A nanobody against a Microbacterium protein-L-isoaspartate carboxylmethyltransferase

An arginine projects from a loop at the edge of this site, next to a group of β-strands and several acidic side chains. It belongs to a Microbacterium protein annotated as a protein-L-isoaspartate carboxylmethyltransferase, and the binder is a 121-residue nanobody. Nobody has measured binding here: every structure and outcome comes from a model that predicts structures.

Target sequence: MAFPNAQTLQTWVDEFRDLGYPSAGTLRVLARDGDAATEDGLLTVHLADAETSIYVEPESSASERWLITLEARDEPITLDPAAMLRLAGELASVSALCAFLEARSIAARADRTA

Starting nanobody: QVQLVESGGGLVQAGGSLRLSCAASGFFRRILKSHWYRQAPGKEREWVAAIDMATGTTHYADSVKGRFTISRDNAKNTVYLQMNSLKPEDTAVYYCNVLARPSRRDMGFYWGQGTQVTVSA

This is the structural model for those sequences.
Amino acid sequence: MAFPNAQTLQTWVDEFRDLGYPSAGTLRVLARDGDAATEDGLLTVHLADAETSIYVEPESSASERWLITLEARDEPITLDPAAMLRLAGELASVSALCAFLEARSIAARADRTA
Amino acid sequence: QVQLVESGGGLVQAGGSLRLSCAASGFFRRILKSHWYRQAPGKEREWVAAIDMATGTTHYADSVKGRFTISRDNAKNTVYLQMNSLKPEDTAVYYCNVLARPSRRDMGFYWGQGTQVTVSA
């Protein structure tokens, strides 16, 4: 059984969005089984200034760590300093998201073992 | 858009081997991760194996570890499942599922239509 499944991940993402982070609208839960959301899911994050999306997933079904994957690029991007600064802010938000998801994973796993 | 075709299924005796293929075609930028799932009649679909297409890192369900090997050929956009020491409980329709990018921005999961594997006692 997947943990978190896509339904649980969507709940945690909704909670994160309610905290009011500026980039919360760029988050998408991608469910492997679509609307059923009973299989695992993946979190995609659009990096507007990098013109790409990255993905975030648990390290494993047994881990509370969440990992971020930035894929190899096909082409370089060139950014002016202001765009670079905005990208740094987007990346900081992704790090905050992963910390939030880790806290939720720890809490949910503790509840299951109590 | 992304189209997946599984092949290589069939009837085999217990202890035998089969090699499944999942070939990707259509328009897409790249396949990121590939998985095999299986579904026996009257049972829920279960995960079998996964491979990261860039790194080659693999993961397996406990029920198949040591018997099944997932591999890839990026030049052909194809994923393989080598199944050895087959047991009757491996009988199922085997599906591939991929995480792929149709564009720089978009990602999606895509399913094949499945290939039947039947293992007789």

Residues are numbered sequentially along each chain, without an antibody numbering scheme. The arginine is the target's Arg32, and the nanobody surrounds it with His35, Tyr37, Asn97, Phe109 and Trp111. CDR3 runs along the target strand carrying Ser53 and Tyr55, while basic CDR1 residues meet the target's Glu57 and Asp74. Each step mutates the template, the best nanobody so far, and is judged against it.

Step 1 changes arginine 105 to proline in CDR3, and is predicted to destabilize the complex severely. The arginine lies against the target's His46, and its backbone hydrogen-bonds to the target's Ser53. With proline, the model cannot place the nanobody reliably. Proline has no amide hydrogen and restricts the backbone, so it probably disrupts this pairing with the strand.

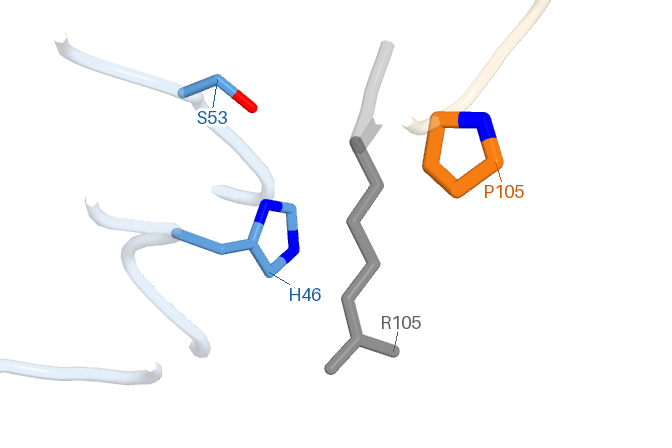
Arginine 105 to proline near the target's His46 and Ser53, with the old side chain gray, the new one orange and target residues blue. Here and below, any dashes link polar atoms that lie close in one sampled model; a bond that most other predictions lack is treated as absent in the text.

Step 2, histidine 35 to tryptophan in CDR1, leaves the modelled interface about as good as before. Tryptophan keeps the contact with the target's Arg32 but gives up the histidine's hydrogen bond, and the nanobody's Arg45 gains a salt bridge to the target's Asp33. These changes may roughly cancel. The template keeps histidine.

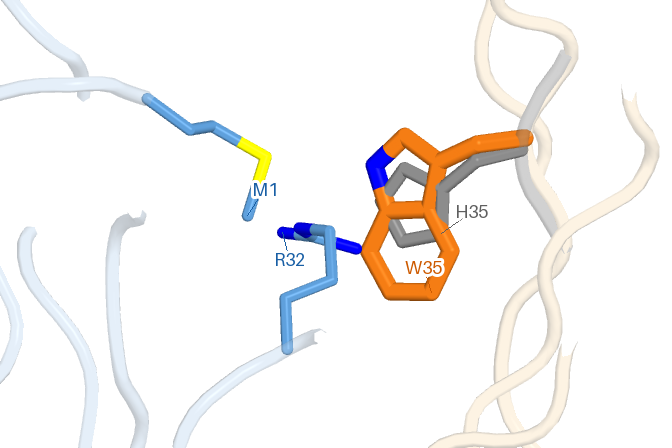
Histidine 35 to tryptophan, with the target's Met1 and Arg32.

In step 3, threonine 55 to serine in CDR2 is computed to be neutral and is not kept. Neither side chain makes a lasting contact with the target, so the lost methyl group presumably matters little.

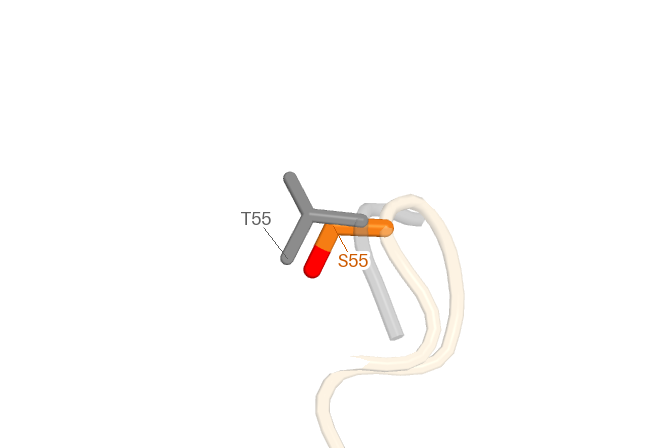
Threonine 55 to serine, with no target residue near enough to draw.

Step 4, leucine 32 to methionine in CDR1, gives a poorer predicted binder. Both side chains rest against the target's Tyr55 and Glu71, and the salt bridge from the nanobody's Arg45 to the target's Asp33 appears again. The contacts do not explain the loss, though a more flexible chain may fit less snugly.

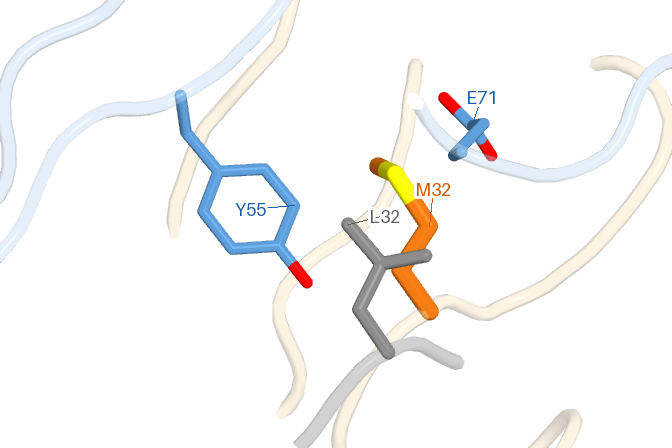
Leucine 32 to methionine, beside the target's Tyr55 and Glu71.

Step 5 takes leucine 32 to valine, which also underperforms in silico. The shorter, β-branched side chain still reaches the target's Tyr55 and Glu71. Since methionine and valine both keep these partners, the position seems to need leucine's shape as well as its hydrophobicity, and leucine stays.

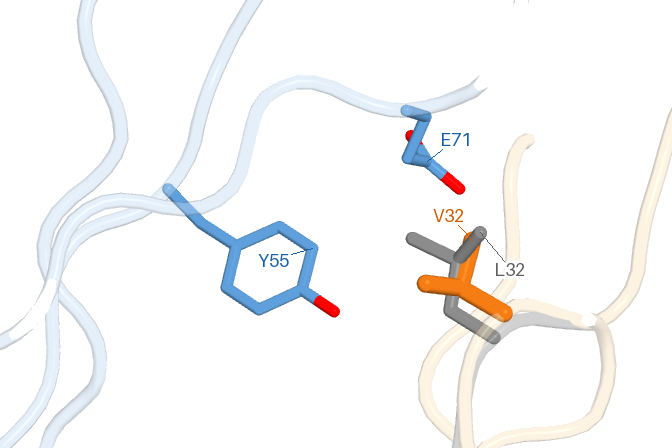
Leucine 32 to valine, beside the target's Tyr55 and Glu71.

With arginine 29 to tryptophan in CDR1, step 6 makes no appreciable difference to predicted binding. The salt bridge to the target's Asp74 becomes a hydrogen bond, and the side chain still lies against that aspartate. The nanobody's Arg105 loses its backbone bond to the target's Ser53. Charge appears dispensable at position 29, but the template is unchanged.

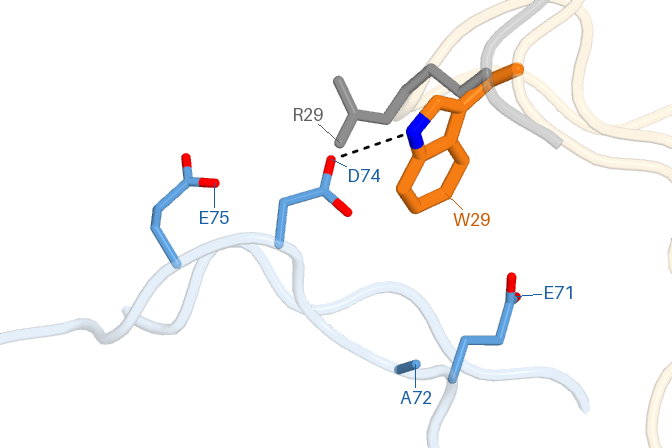
Arginine 29 to tryptophan, near the target's Glu71, Ala72, Asp74 and Glu75.

Step 7 combines histidine 35 to tryptophan, arginine 105 to tyrosine and glycine 108 to glutamate, and the modelled interface improves. Trp35 again lies against the target's Arg32. Tyr105 keeps the contacts with the target's His46 and Ser53 and also covers Glu51 and Thr52. In CDR3, where glycine only grazed the target's Leu30, Glu108 forms a salt bridge to the target's Arg28.

Elsewhere, the nanobody's Arg45 pairs with the target's Glu39, and its Leu99 leaves the target's Leu42. The tryptophan was neutral alone, which points toward the CDR3 mutations, but this step cannot divide the credit. All three enter the template.

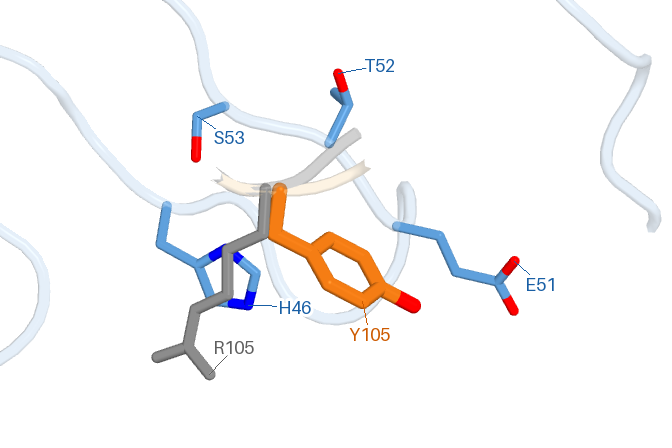
Arginine 105 to tyrosine, with the target's His46, Glu51, Thr52 and Ser53.

Step 8, tyrosine 105 to leucine, is predicted to stabilize the complex and is carried forward. Leucine touches the same target residues, His46, Glu51 and Thr52, and keeps the backbone bond to Ser53. Next door, the nanobody's Arg104 trades its salt bridge with the target's Glu51 for a hydrogen bond to that residue's backbone. A compact aliphatic group may sit better here than a ring, although the contacts alone barely distinguish them.

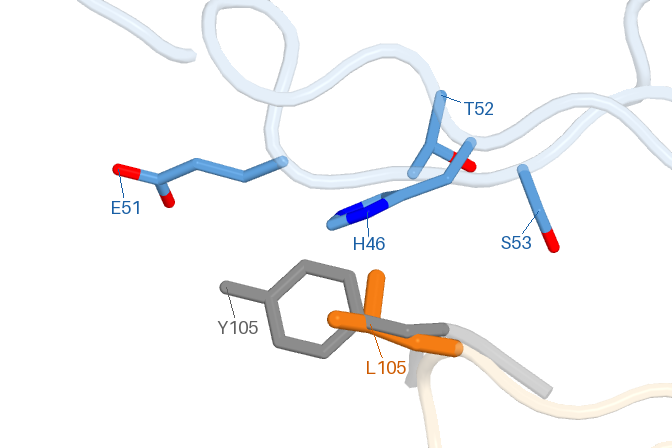
Tyrosine 105 to leucine, with the target's His46, Glu51, Thr52 and Ser53.

Step 9 makes leucine 32 to lysine, leucine 105 to isoleucine and phenylalanine 109 to isoleucine, a set computed to be highly unfavorable. No dependable binding arrangement emerges. The set puts a charge where leucine met the target's Tyr55, adds β-branching beside the target's Ser53, and removes a CDR3 ring that covered the target's Leu30, Ala31, Arg32 and Leu42. Any of these could be responsible.

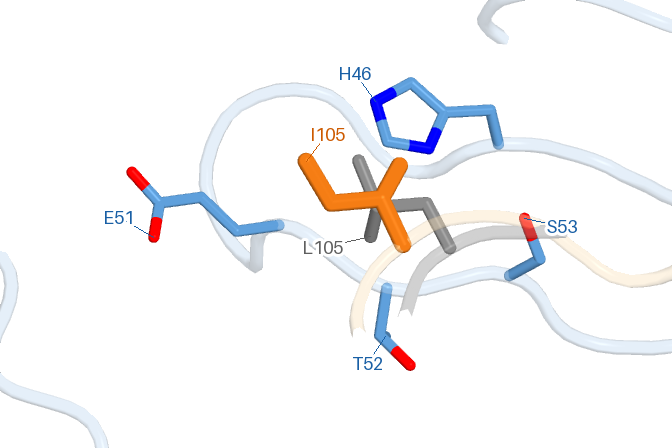
Leucine 105 to isoleucine, with the target's His46, Glu51, Thr52 and Ser53.

Step 10 brings together arginine 30 to tyrosine, leucine 105 to phenylalanine and phenylalanine 109 to valine, and yields a far poorer predicted binder. Again the model finds no convincing placement. In the template, Arg30 of CDR1 forms salt bridges with the target's Glu71 and Asp74, and Leu105 covers the patch beside the target's His46. This set and the previous one both shrink Phe109, which makes that ring a suspect, though neither isolates it.

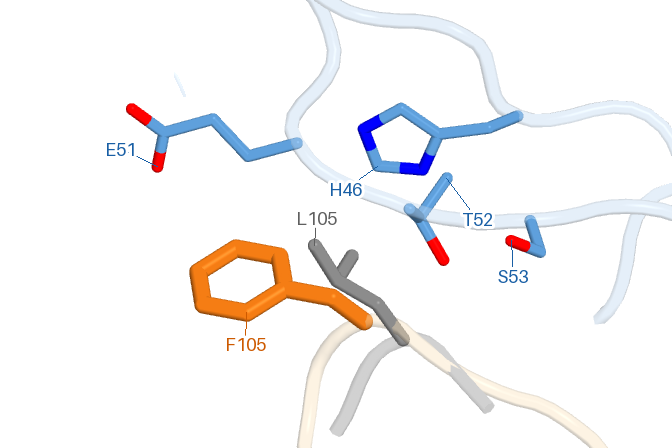
Leucine 105 to phenylalanine, with the target's His46, Glu51, Thr52 and Ser53.

Step 11 returns leucine 105 to arginine, and the modelled interface deteriorates. Arginine keeps the target's His46 and Ser53 but loses Glu51 and Thr52, and the nanobody's Arg104 no longer bonds to the Glu51 backbone. This isolates leucine's advantage over the starting residue. Even beside a glutamate, covering the surface seems to be worth more than a positive charge.

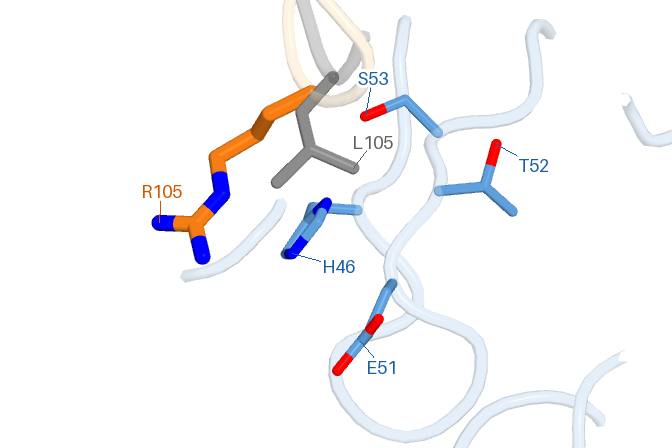
Leucine 105 to arginine, with the target's His46, Glu51, Thr52 and Ser53.

In step 12, arginine 30 to serine performs on a par with the template in silico and is not adopted. The salt bridges to the target's Glu71 and Asp74 disappear, leaving only a faint touch on Glu71. They evidently add little, perhaps because exposed charges are nearly as well satisfied by water.

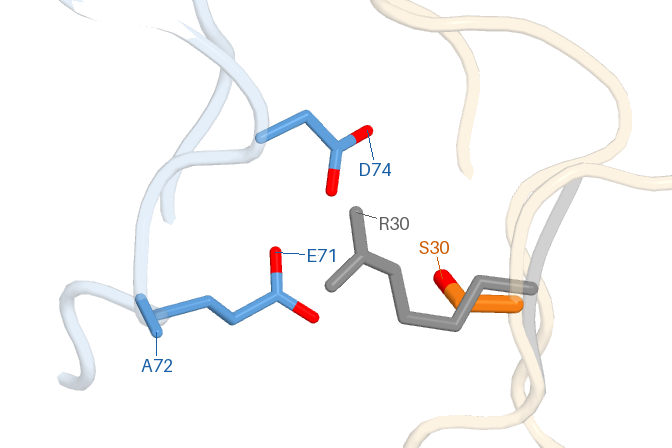
Arginine 30 to serine, near the target's Glu71, Ala72 and Asp74.

Step 13, arginine 104 to tyrosine in CDR3, is predicted to destabilize the complex greatly. The arginine bonded to the backbone of the target's Glu51. Tyrosine instead lies against the target's Thr52 and Arg73 and hydrogen-bonds to Thr52, Ser53, Asp74 and Glu75, while the nanobody's Arg29 also pairs with Glu75.

Meanwhile, the nanobody's Arg30, Leu99 and Met107 lose contacts with the target's Glu71, Tyr55 and Arg28, respectively. The new bonds may come at the price of seating the rest of CDR3 less well, so a richer set of local contacts can mislead.

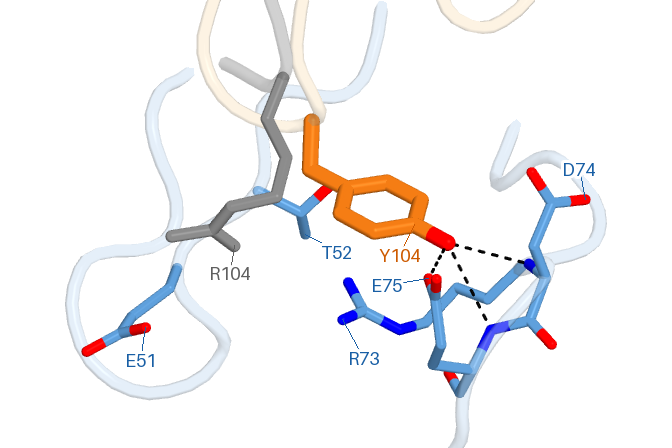
Arginine 104 to tyrosine, with the target's Glu51, Thr52, Arg73, Asp74 and Glu75.

Step 14, leucine 32 to tyrosine, underperforms by a wide margin in silico. The ring touches the target's Glu71 but no longer Tyr55. The nanobody's Arg30 and Arg101 lose their salt bridges to Glu71, and Arg101 loses its bond to the target's Ser53 backbone. Tyrosine is probably too bulky for a space that suits leucine, and disturbs its neighbors.

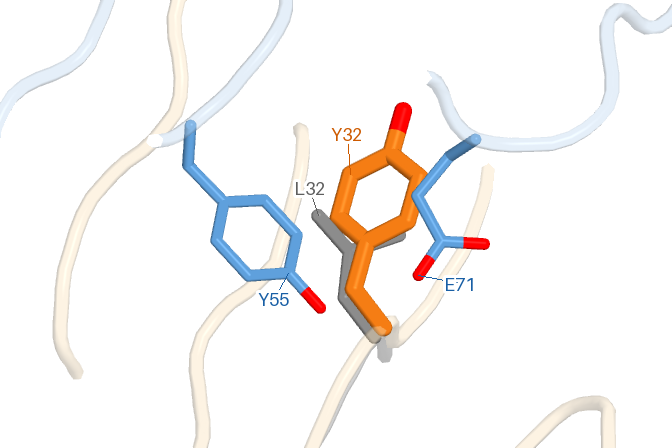
Leucine 32 to tyrosine, beside the target's Tyr55 and Glu71.

Step 15 alters CDR3 with arginine 101 to glycine, arginine 104 to aspartate and glutamate 108 to tyrosine, and the modelled interface deteriorates sharply. Gly101 retains none of the arginine's bonds to the target's Ser53 and Glu71. Asp104 rests against Ser53 instead of bonding to the target's Glu51, and Tyr108 finds no steady partner to replace the target's Arg28.

The nanobody's Arg30 loses its salt bridges, its Leu99 leaves the target's Tyr55, and its Asp52 ends up near the like-charged Glu71 of the target. Removing positive charge opposite an acidic surface is a plausible cause, but the mutations cannot be judged separately.

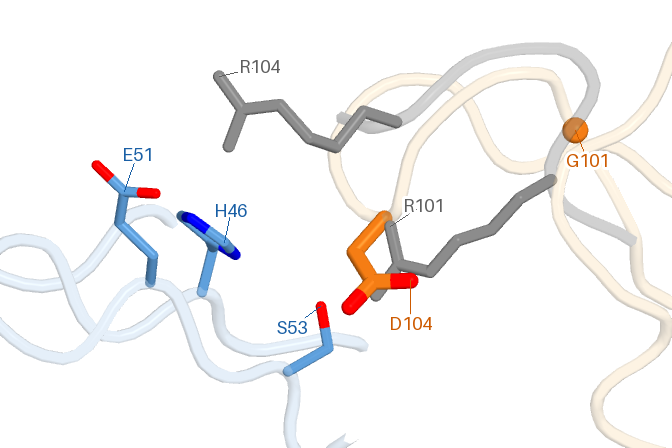
Arginine 104 to aspartate and arginine 101 to glycine, with the old binder laid onto the new pose near the target's His46, Glu51 and Ser53.

Step 16, aspartate 52 to histidine in CDR2, gives a better predicted binder and becomes the template. Aspartate only brushed the target's Tyr55, whereas histidine lies against the target's Glu71 and hydrogen-bonds to it. The gain comes even though the nanobody's Arg30 and Arg101 lose their salt bridges to Glu71 and its Leu32 loses Tyr55. Replacing a negative charge near that glutamate with a hydrogen-bond donor probably outweighs these losses.

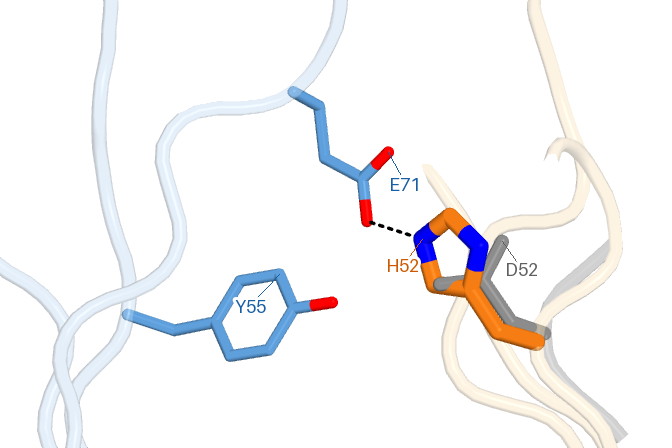
Aspartate 52 to histidine, beside the target's Tyr55 and Glu71.

In step 17, methionine 107 to tryptophan in CDR3 is computed to be unfavorable. Methionine lies across the target's Thr44, Ser53, Ile54 and Tyr55. Tryptophan loses Ile54, reaches Leu42 and Glu71 and hydrogen-bonds to Ser53, but the whole nanobody shifts. Its Arg30 moves from the target's Asp74 to Glu71, its Leu32 from Glu71 to Leu42, and its Lys33 comes off Tyr55. The rigid ring apparently cannot fit where the flexible chain does without displacing CDR1.

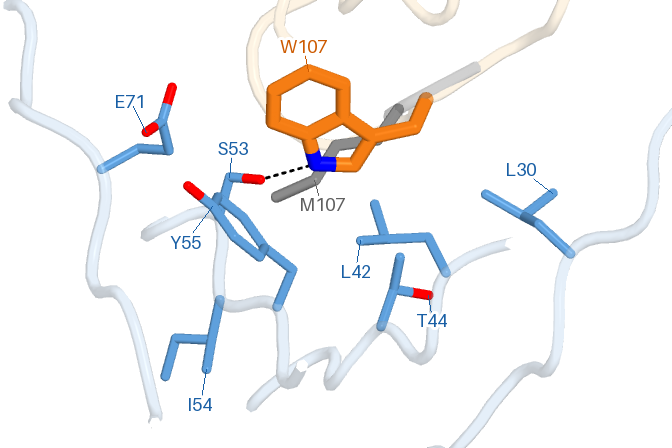
Methionine 107 to tryptophan, among the target's Leu30, Leu42, Thr44, Ser53, Ile54, Tyr55 and Glu71.

Step 18, leucine 99 to alanine in CDR3, leaves a much poorer predicted binder. Leucine sits against the target's Tyr55, while alanine scarcely reaches the target's Leu42. The nanobody's Lys33, Asn97 and Arg101 lose contacts with the target's Tyr55, Arg32 and Ser53 backbone, respectively. New contacts from its Tyr37 and Trp111 to the target's Asp40 and Asp33 do not compensate. Leucine probably fills a central space that keeps these neighbors in position.

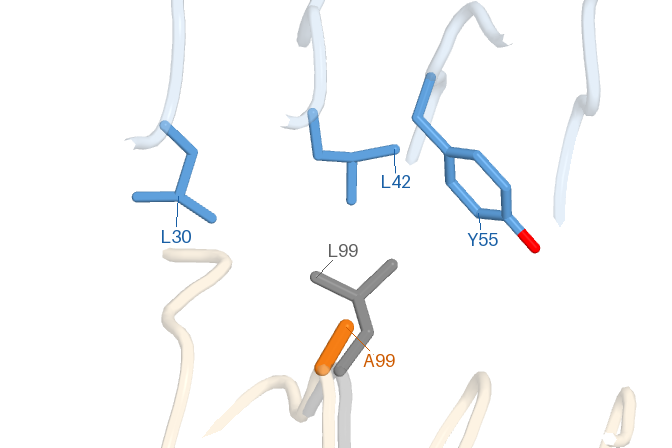
Leucine 99 to alanine, near the target's Leu30, Leu42 and Tyr55.

The best design overall is the template from step 16. It carries histidine 35 to tryptophan, aspartate 52 to histidine, arginine 105 to leucine and glycine 108 to glutamate. It far outperforms the starting nanobody in silico, and its interface is modelled with confidence.

Final nanobody: QVQLVESGGGLVQAGGSLRLSCAASGFFRRILKSWWYRQAPGKEREWVAAIHMATGTTHYADSVKGRFTISRDNAKNTVYLQMNSLKPEDTAVYYCNVLARPSRLDMEFYWGQGTQVTVSA

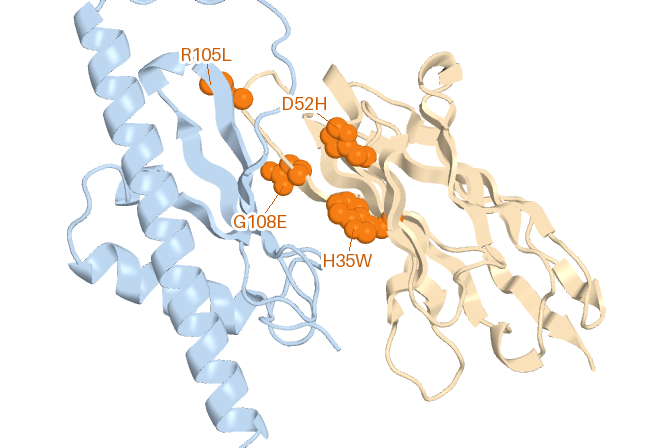
The whole final complex, with the target pale blue, the binder pale orange and the side chains that differ from the start as orange spheres.

The predictions favor a binder that encloses the target's Arg32 with aromatic and polar side chains, here Trp35, Tyr37, Asn97, Phe109 and Trp111. Across the target's strands they favor hydrophobic residues of the right size: leucine at binder positions 32 and 99, flexible methionine at 107, and leucine at 105 with its backbone bonded to the target's Ser53.

Around the target's acidic residues, they favor histidine at binder position 52, facing Glu71, and arginine at 104, beside Glu51. The binder's Arg101 and Phe109 look worth keeping, though they were changed only in combinations, and its Glu108 has no steady contact in the final model. Binder positions 29, 30 and 55 each tolerate a substitution. The predictions argue against proline at 105, an acid at 52, bulky rings at 32, 104 or 107, and cutting Leu99 back to alanine.